Substitutions in a nanobody against a HalOD1 domain

The target is a HalOD1 output domain-containing protein from Saliphagus, and the sequence used may be just one domain of it. The site spans a largely nonpolar helix face, a neighbouring strand and the loop following the helix.

Target sequence: MEIGDAVSRTVADDETPTGVVVTAVACVTGSTVGEVSPLHHSVDPDSLDELFDPTRRGRRRGRVEFEHDGCEVSVRYDGDVTVAVAPCE

Starting nanobody (VHH, 115 residues): QVQLQESGGGLVQAGGSLRLSCAASGSIASDYQMTWYRQAPGKQREWVATMASNGLTFYASSVEGRFTLSRDNAKNTVYLQMNSLKPEDTAVYYCNLRIGGRQYWGQGTQVTVSS

Backbone model:
């Protein structure tokens, strides 16, 4: 049985993309949230949260992809903000 | 050490609901991750839903909006509420608990959805 299958979640208005990414990486790697490396090693977390802020959602579009802790991370906007995390090959 | 027991499976008509439980026995830390998988006959096991240690939930697209995870930390039990069931949801459902780098599996509970 493979551990750390890919996961995804739509980011709620009261959540941050950063928080969802960290939790998703923990799920995929089978670690605790505290064991996930600081996101600033791979992406600017304040810029990520600001880009997908629900109060500014109508003024942004696109996708941010990066690797973190051996995972492929995708954050995208297409009406909703969606975080998807999968293990790297 | 830790043993998991799924319950709540059964036979239900399409459109119906069931609630599955996954109860952990033994002494466990509160920062566990619990995942539901399912396996239909002749198919590979597939991921259904995960509750992360901080309580955040993740769902496969095939069940999002119909299935809901919840947990009772006092009982070390995670629940999967399954609404609007379809024949395609027919499978053996397994819970998996992850703590401290260890994984534990239940024996599974059968869910059968008739058309």
């Amino acid at each position: 049985m493979e551990i750390g299958d890919a996961v995804s979640r739509t980011v709620a208005d009261d959540e941050t993309p950063t928080g969802v990414v960290v939790t998703a990486v923990a799920c995929v790697t089978g670690s605790t949230v505290g064991e996930v490396s600081p996101l600033h090693h791979s992406v600017d977390p304040d810029s990520l949260d600001e880009l997908f802020d629900p109060t500014r959602r109508g003024r942004r579009r696109g996708r941010v992809e990066f690797e973190h802790d051996g995972c492929e991370v995708s954050v995208r906007y297409d009406g909703d903000v969606t975080v998807a995390v999968a293990p790297c090959e | 050490q830790v043993q998991l027991q799924e319950s709540g499976g059964g036979l239900v008509q399409a459109g119906g609901s069931l609630r599955l439980s996954c109860a952990a026995s033994g002494s466990i830390a509160s920062d566990y991750q619990m995942t539901w998988y399912r396996q239909a006959p002749g198919k590979q096991r597939e991921w259904v839903a995960t509750m992360a240690s901080n309580g955040l939930t993740f769902y496969a697209s095939s069940v999002e909006g119909r299935f809901t995870l919840s947990r009772d930390n006092a009982k070390n039990t995670v629940y999967l509420q399954m609404n609007s069931l379809k024949p395609e949801d027919t499978a053996v459902y397994y819970c998996n608990l992850r703590i401290g780098g260890r994984q534990y599996w239940g024996q599974g509970t059968q869910v059968t959805v008739s058309s």

Residues are numbered sequentially along each chain, not by an antibody scheme. All structures and outcomes described here were computed, and none was measured.

At the start, the binder's CDR2 lay across the target's helix (Val20, Thr23, Ala24, Cys27) and strand (Val7, Arg9), while CDR3 reached target Gly30 in the loop. Each round altered the best design so far, called the template, and was compared with it.

Round 1. R98E reduced predicted binding. In CDR3, binder Arg98 had rested against target Gly30 and hydrogen-bonded to its backbone. Glutamate is shorter and cannot donate that bond, which may explain why the variant had no reliable placement on the target.

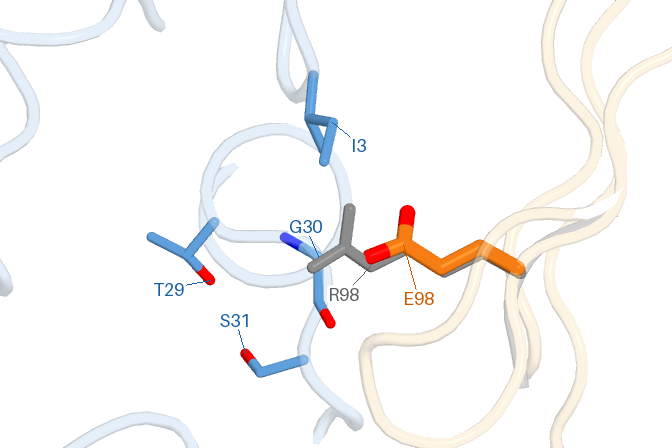
R98E overlaid on the template's pose near target Thr29, Gly30 and Ser31, with the old side chain gray, the new one orange and target residues blue. Each close-up shows one of several predicted models, with close polar atoms joined by dashes; the text counts only contacts that most of the models share.

Round 2. T50W scored below the template. Binder Thr50, in CDR2, had only grazed target Cys27. The model could not settle on a complex with tryptophan there, perhaps because the large ring did not fit.

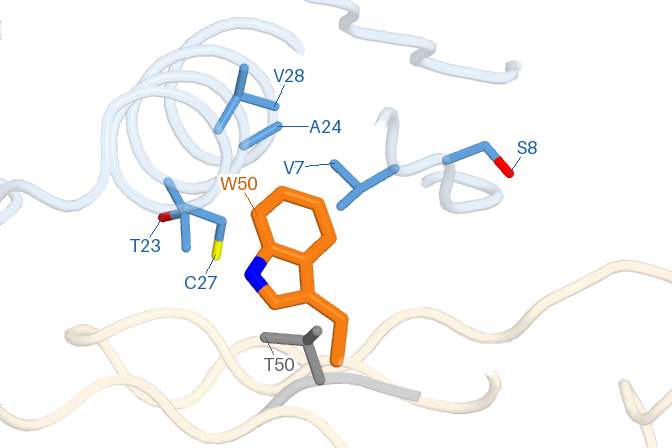
T50W overlaid on the template's pose near target Val7, Ala24 and Cys27.

Round 3. With T57I, computed binding went down. Binder Thr57, in CDR2, had hydrogen-bonded to target Arg9 through both backbone and side chain. Isoleucine keeps the branched shape but lacks the hydroxyl, a plausible reason that the pose became uncertain.

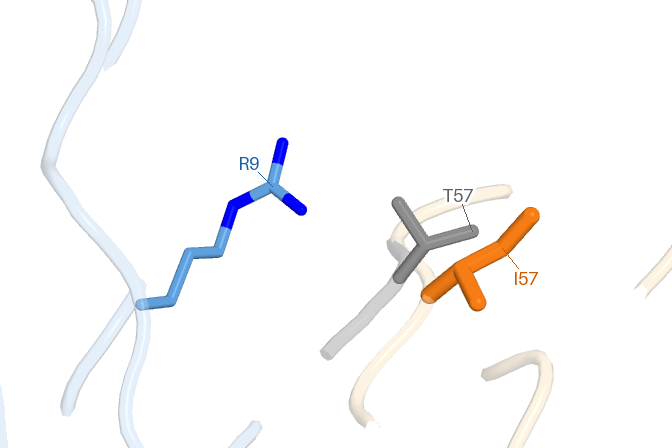
T57I beside target Arg9.

Round 4. L56I+T57E weakened the modelled interaction. Binder Leu56, in CDR2, had lain against target Arg9, Val20 and Thr23. Glutamate at 57 could in principle pair with Arg9, but no dependable complex emerged, and the two effects could not be separated.

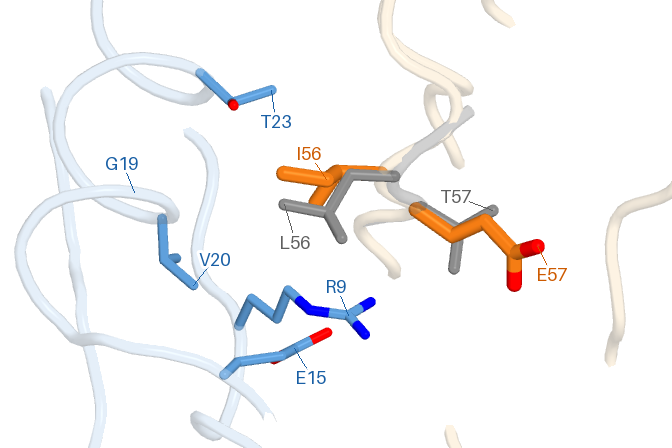
L56I+T57E overlaid on the template's pose near target Arg9, Val20 and Thr23.

Round 5. D31R+Y59I lowered predicted binding and left the pose unresolved. Binder Asp31, in CDR1, had made no lasting contact, and Tyr59, in CDR2, had only brushed target Ser8. Such sparse contacts did not explain the result.

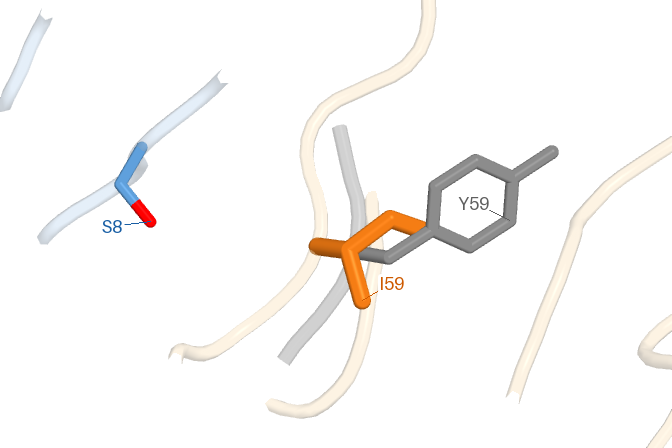
Y59I beside target Ser8.

Round 6. R98P also scored below the template, with no trustworthy placement. Proline cannot supply binder Arg98's hydrogen bond to target Gly30, and it constrains the backbone. Two unlike replacements with the same outcome suggested that the arginine itself mattered.

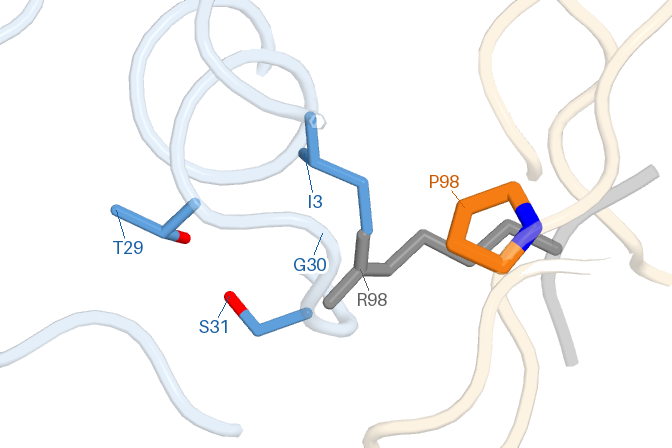
R98P near target Thr29, Gly30 and Ser31.

Round 7. Computed binding fell with T50S, and the pose was again uncertain. Serine removed just a methyl group from the binder residue skimming target Cys27. Since both larger and smaller side chains had lost ground, threonine may have fitted this space or supported the local fold.

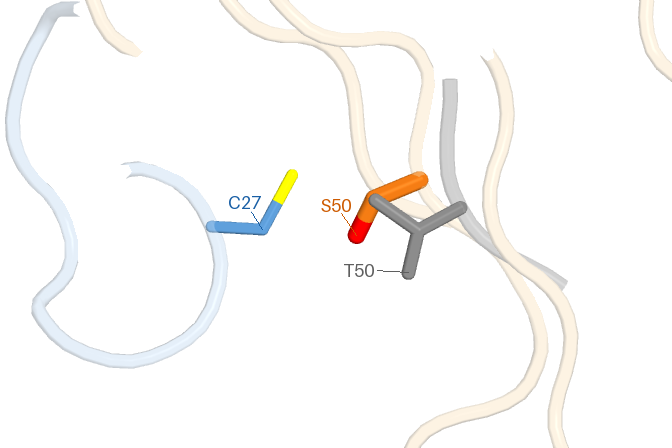
T50S beside target Cys27.

Round 8. A52F+L56I greatly improved predicted binding. In CDR2, binder Ala52 had hardly reached target Thr23 and Cys27, whereas Phe52 lay against both and Ala26. Binder Ile56 kept leucine's contacts with Val20 and Thr23 but not Arg9. The pose shifted, and binder Asp31 now met target Thr32, hydrogen-bonding to it and to the Val33 backbone. An aromatic ring covering exposed helix surface is an appealing explanation, but neither substitution was tested alone. This variant became the template.

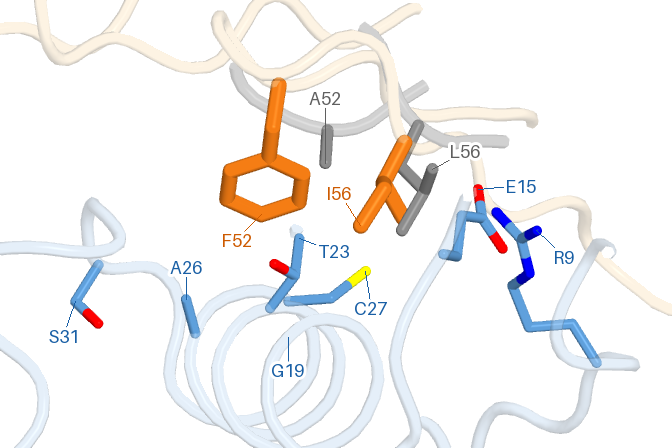
A52F+L56I near target Arg9, Thr23, Ala26 and Cys27.

Round 9. D31E+F58V scored far below the new template, without a credible pose. Binder Asp31 had hydrogen-bonded to target Thr32 and the backbone of Val33 and Gly34, while Phe58, in CDR2, had spanned target Val7, Arg9, Thr23, Ala24 and Cys27. Glutamate might overshoot the former site, and valine is probably too small for the latter.

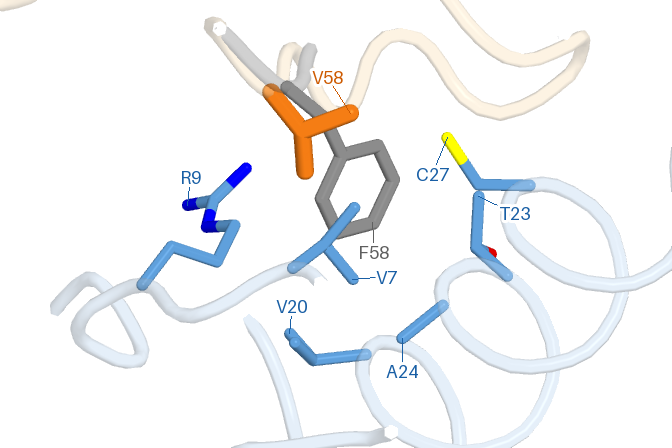
F58V overlaid on the template's pose near target Val7, Arg9, Thr23 and Cys27.

Round 10. The modelled interaction became much weaker with T50R+N54Y. Binder Arg50 gained a salt bridge to target Glu2 and a hydrogen bond to the Cys27 backbone. In CDR2, however, Tyr54 made no steady contact where Asn54 had hydrogen-bonded to target Thr23. Some contacts appeared elsewhere, but binder Ile56 left target Val20, Asp31 lost its packing against Thr32, and Thr57 lost its backbone bond to Arg9. The new bonds apparently did not compensate for the disturbed fit.

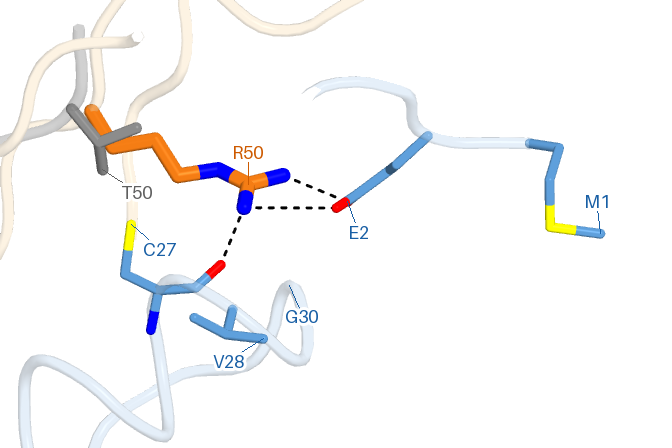
T50R near target Glu2, Cys27 and Gly30.

Round 11. Y32F left predicted binding essentially unchanged. Either ring at this CDR1 position only skimmed target Thr32, so the hydroxyl seemed to contribute little. The template kept its tyrosine.

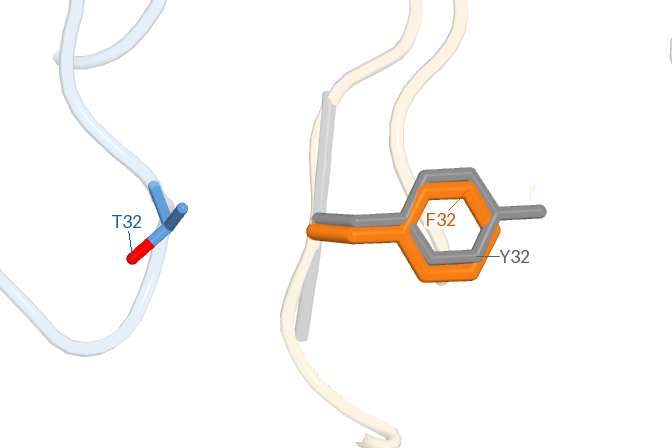
Y32F beside target Thr32.

Round 12. With I99Q, computed binding went up. Both isoleucine and glutamine at this CDR3 position made only glancing contact with target Thr32, so the contacts did not explain the gain. A neutral polar group may suit this edge of the interface. The substitution joined the template.

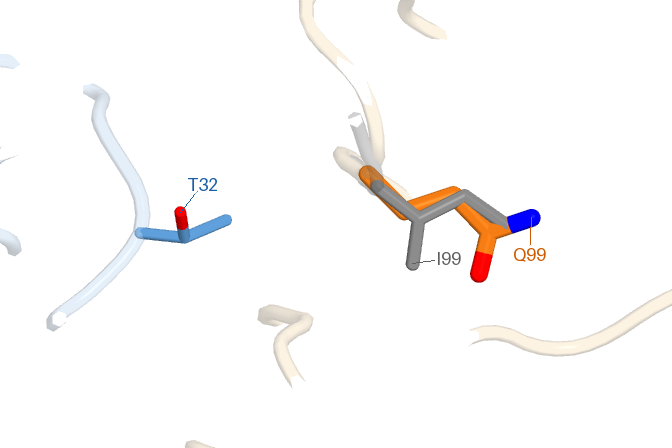
I99Q beside target Thr32.

Round 13. D31Y+F52Y sharply reduced predicted binding, and no clear pose remained. Tyrosine at binder position 31 removed the compact carboxylate that had bonded to target Thr32, Val33 and Gly34. At 52 it added a hydroxyl to a ring lying against target Thr23, Ala26, Cys27 and Val33. Either could have been responsible.

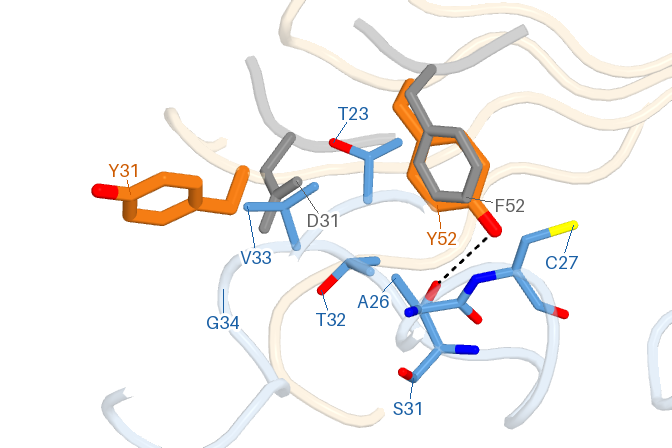
D31Y+F52Y near target Ala26, Cys27, Thr32, Val33 and Gly34.

Round 14. N54H+F58W scored well below the template. Binder Trp58 kept phenylalanine's contacts, added target Ser8 and Val20, and hydrogen-bonded to Thr23. His54 lost asparagine's bond to Thr23 and merely grazed target Val33. Binder Gln33 gained a bond to the target's Ala26 backbone, but the Asp31–Val33, Ile56–Val20 and Thr57–Arg9 binder–target contacts disappeared. As in round 10, a larger side chain touched more of the target while its neighbours lost their hold.

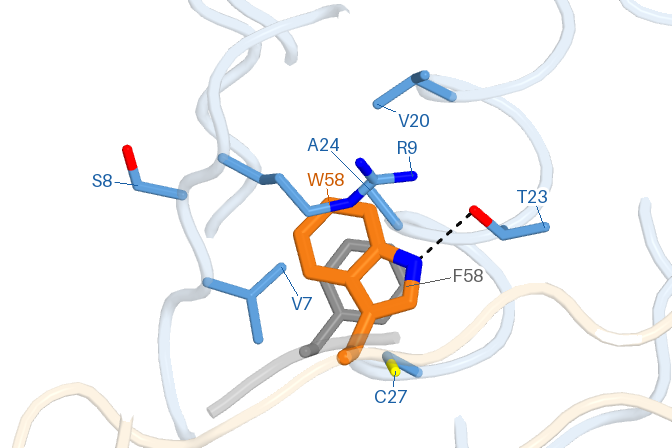
F58W near target Val7, Arg9, Val20, Thr23 and Cys27.

Round 15. Computed binding dropped steeply with Q99K. Binder Lys99 lost glutamine's faint contact with target Thr32. Binder Trp47 and Arg98 gained contacts with target Cys27 and Thr32 respectively, but Asp31 let go of Thr32 and the Val33 backbone. The positive charge may have drawn Asp31 away, suggesting that position 99 acted through its neighbours.

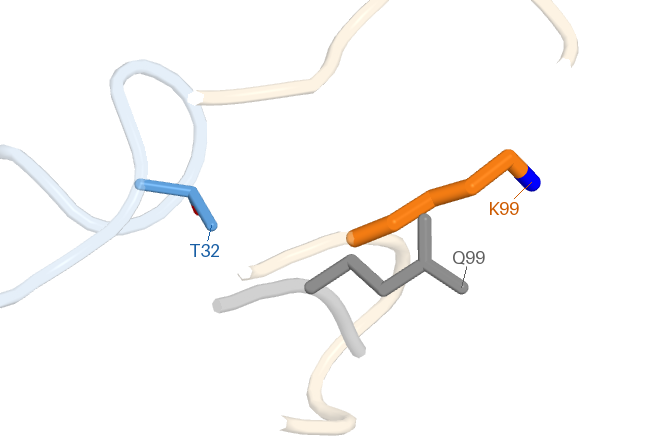
Q99K beside target Thr32.

Round 16. F52I+R98E made the modelled interaction far weaker and the placement unreliable. Isoleucine replaced the binder's broad ring on the target helix, and glutamate removed Arg98's hold on target Gly30 and Ser31. R98E had already lowered predicted binding alone, so the cost of isoleucine remained unclear.

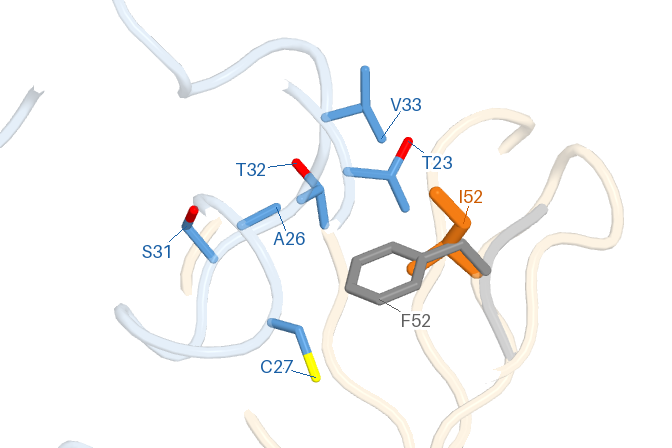
F52I overlaid on the template's pose near target Thr23, Ala26, Cys27 and Val33.

Round 17. F58T greatly reduced predicted binding, leaving no convincing complex. This single substitution isolated binder Phe58, whose ring had bridged target Val7 and Arg9 on the strand and Thr23, Ala24 and Cys27 on the helix. Threonine was presumably too small and polar to fill that space.

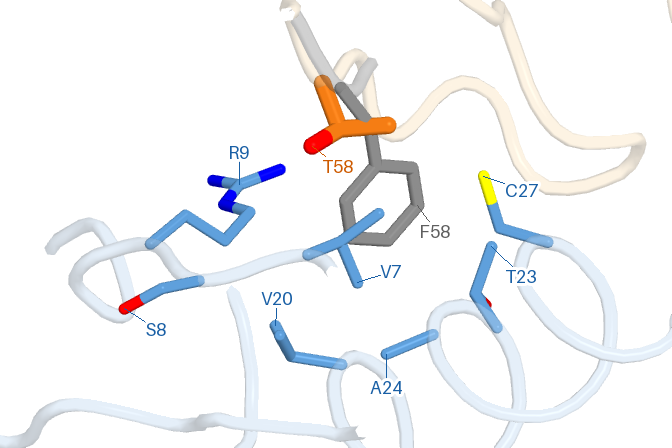
F58T overlaid on the template's pose near target Val7, Arg9, Ala24 and Cys27.

Round 18. F52S+I56L scored far below the template and gave no settled pose. Leucine returned to the binder position facing target Val20 and Thr23, while serine removed the ring covering Ala26 and Cys27. This nearly undid round 8, supporting the value of that pair without dividing the credit.

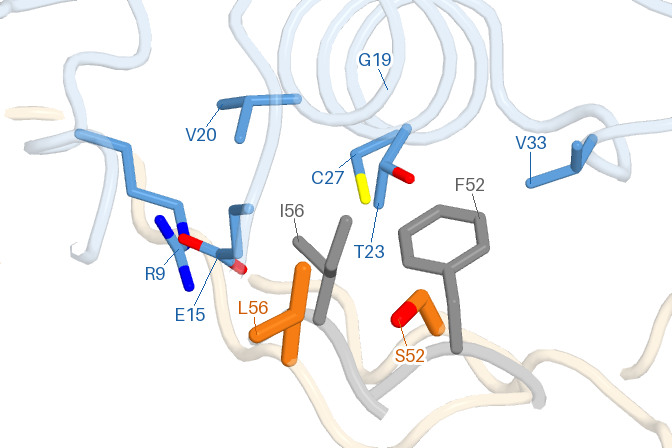
F52S+I56L near target Val20, Thr23, Cys27 and Val33.

Round 19. Predicted binding fell heavily with F52H+F58S, and the model could not place the nanobody with confidence. Both binder phenylalanines flanking target Thr23 and Cys27 became smaller and more polar, probably stripping away much of the nonpolar packing. Round 17 suggested that shrinking position 58 could have been enough.

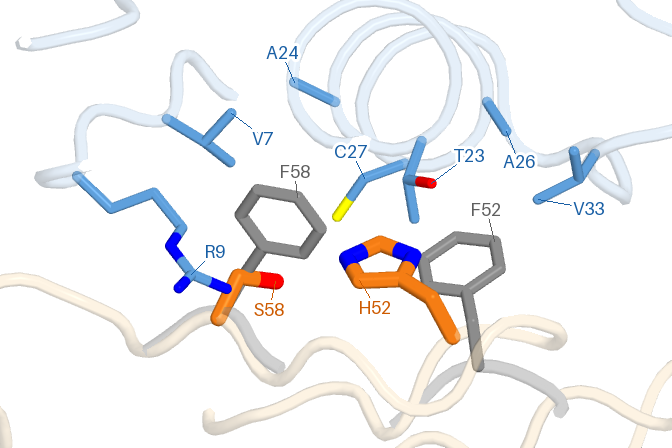
F52H+F58S overlaid on the template's pose near target Val7, Thr23, Ala26 and Cys27.

The best design overall came from round 12 and carried A52F+L56I+I99Q. It scored far above the starting nanobody, and its interface was predicted with confidence.

Final sequence: QVQLQESGGGLVQAGGSLRLSCAASGSIASDYQMTWYRQAPGKQREWVATMFSNGITFYASSVEGRFTLSRDNAKNTVYLQMNSLKPEDTAVYYCNLRQGGRQYWGQGTQVTVSS

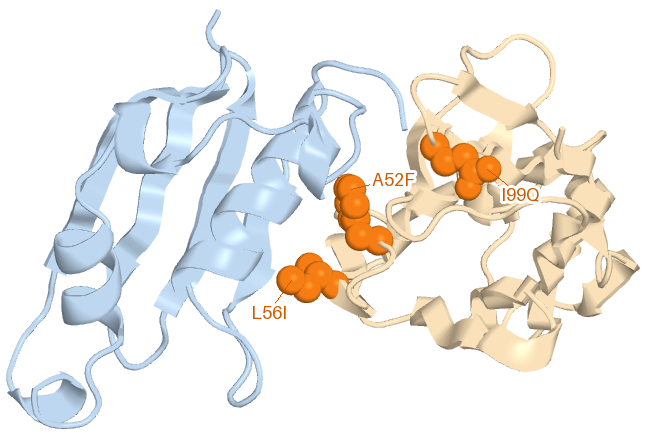
The whole final complex, with the target pale blue, the binder pale orange and the side chains that differ from the start as orange spheres.

Against this target, the predictions favor a hydrophobic CDR2 centre: Phe58 bridging strand and helix, Phe52 covering target Thr23, Ala26, Cys27 and Val33, and Ile56 against Val20 and Thr23. Evidence is most direct for Phe58, since positions 52 and 56 were never changed alone. The framework added contacts that went untested, with binder Trp47 against target Asp5 and Val7, and Tyr37 against Met1.

Around that centre, the predictions favor hydrogen-bonding residues. Binder Arg98 bonded to the target's Gly30 backbone, and Thr57 bonded through its own backbone to Arg9. Binder Asp31 engaged target Thr32 through Gly34, and Asn54 engaged Thr23, though both were only replaced alongside other residues. Binder Gln33, never varied, bonded to the target's Ser31 backbone. Threonine was preferred at binder position 50 and neutral glutamine at 99, despite their slight contact, while position 32 accepted tyrosine or phenylalanine.

The predictions argue against shrinking Phe58, replacing Arg98, Thr50 or Thr57, and placing lysine at 99. They also caution against larger side chains that gain contacts of their own while the established ones around them are lost.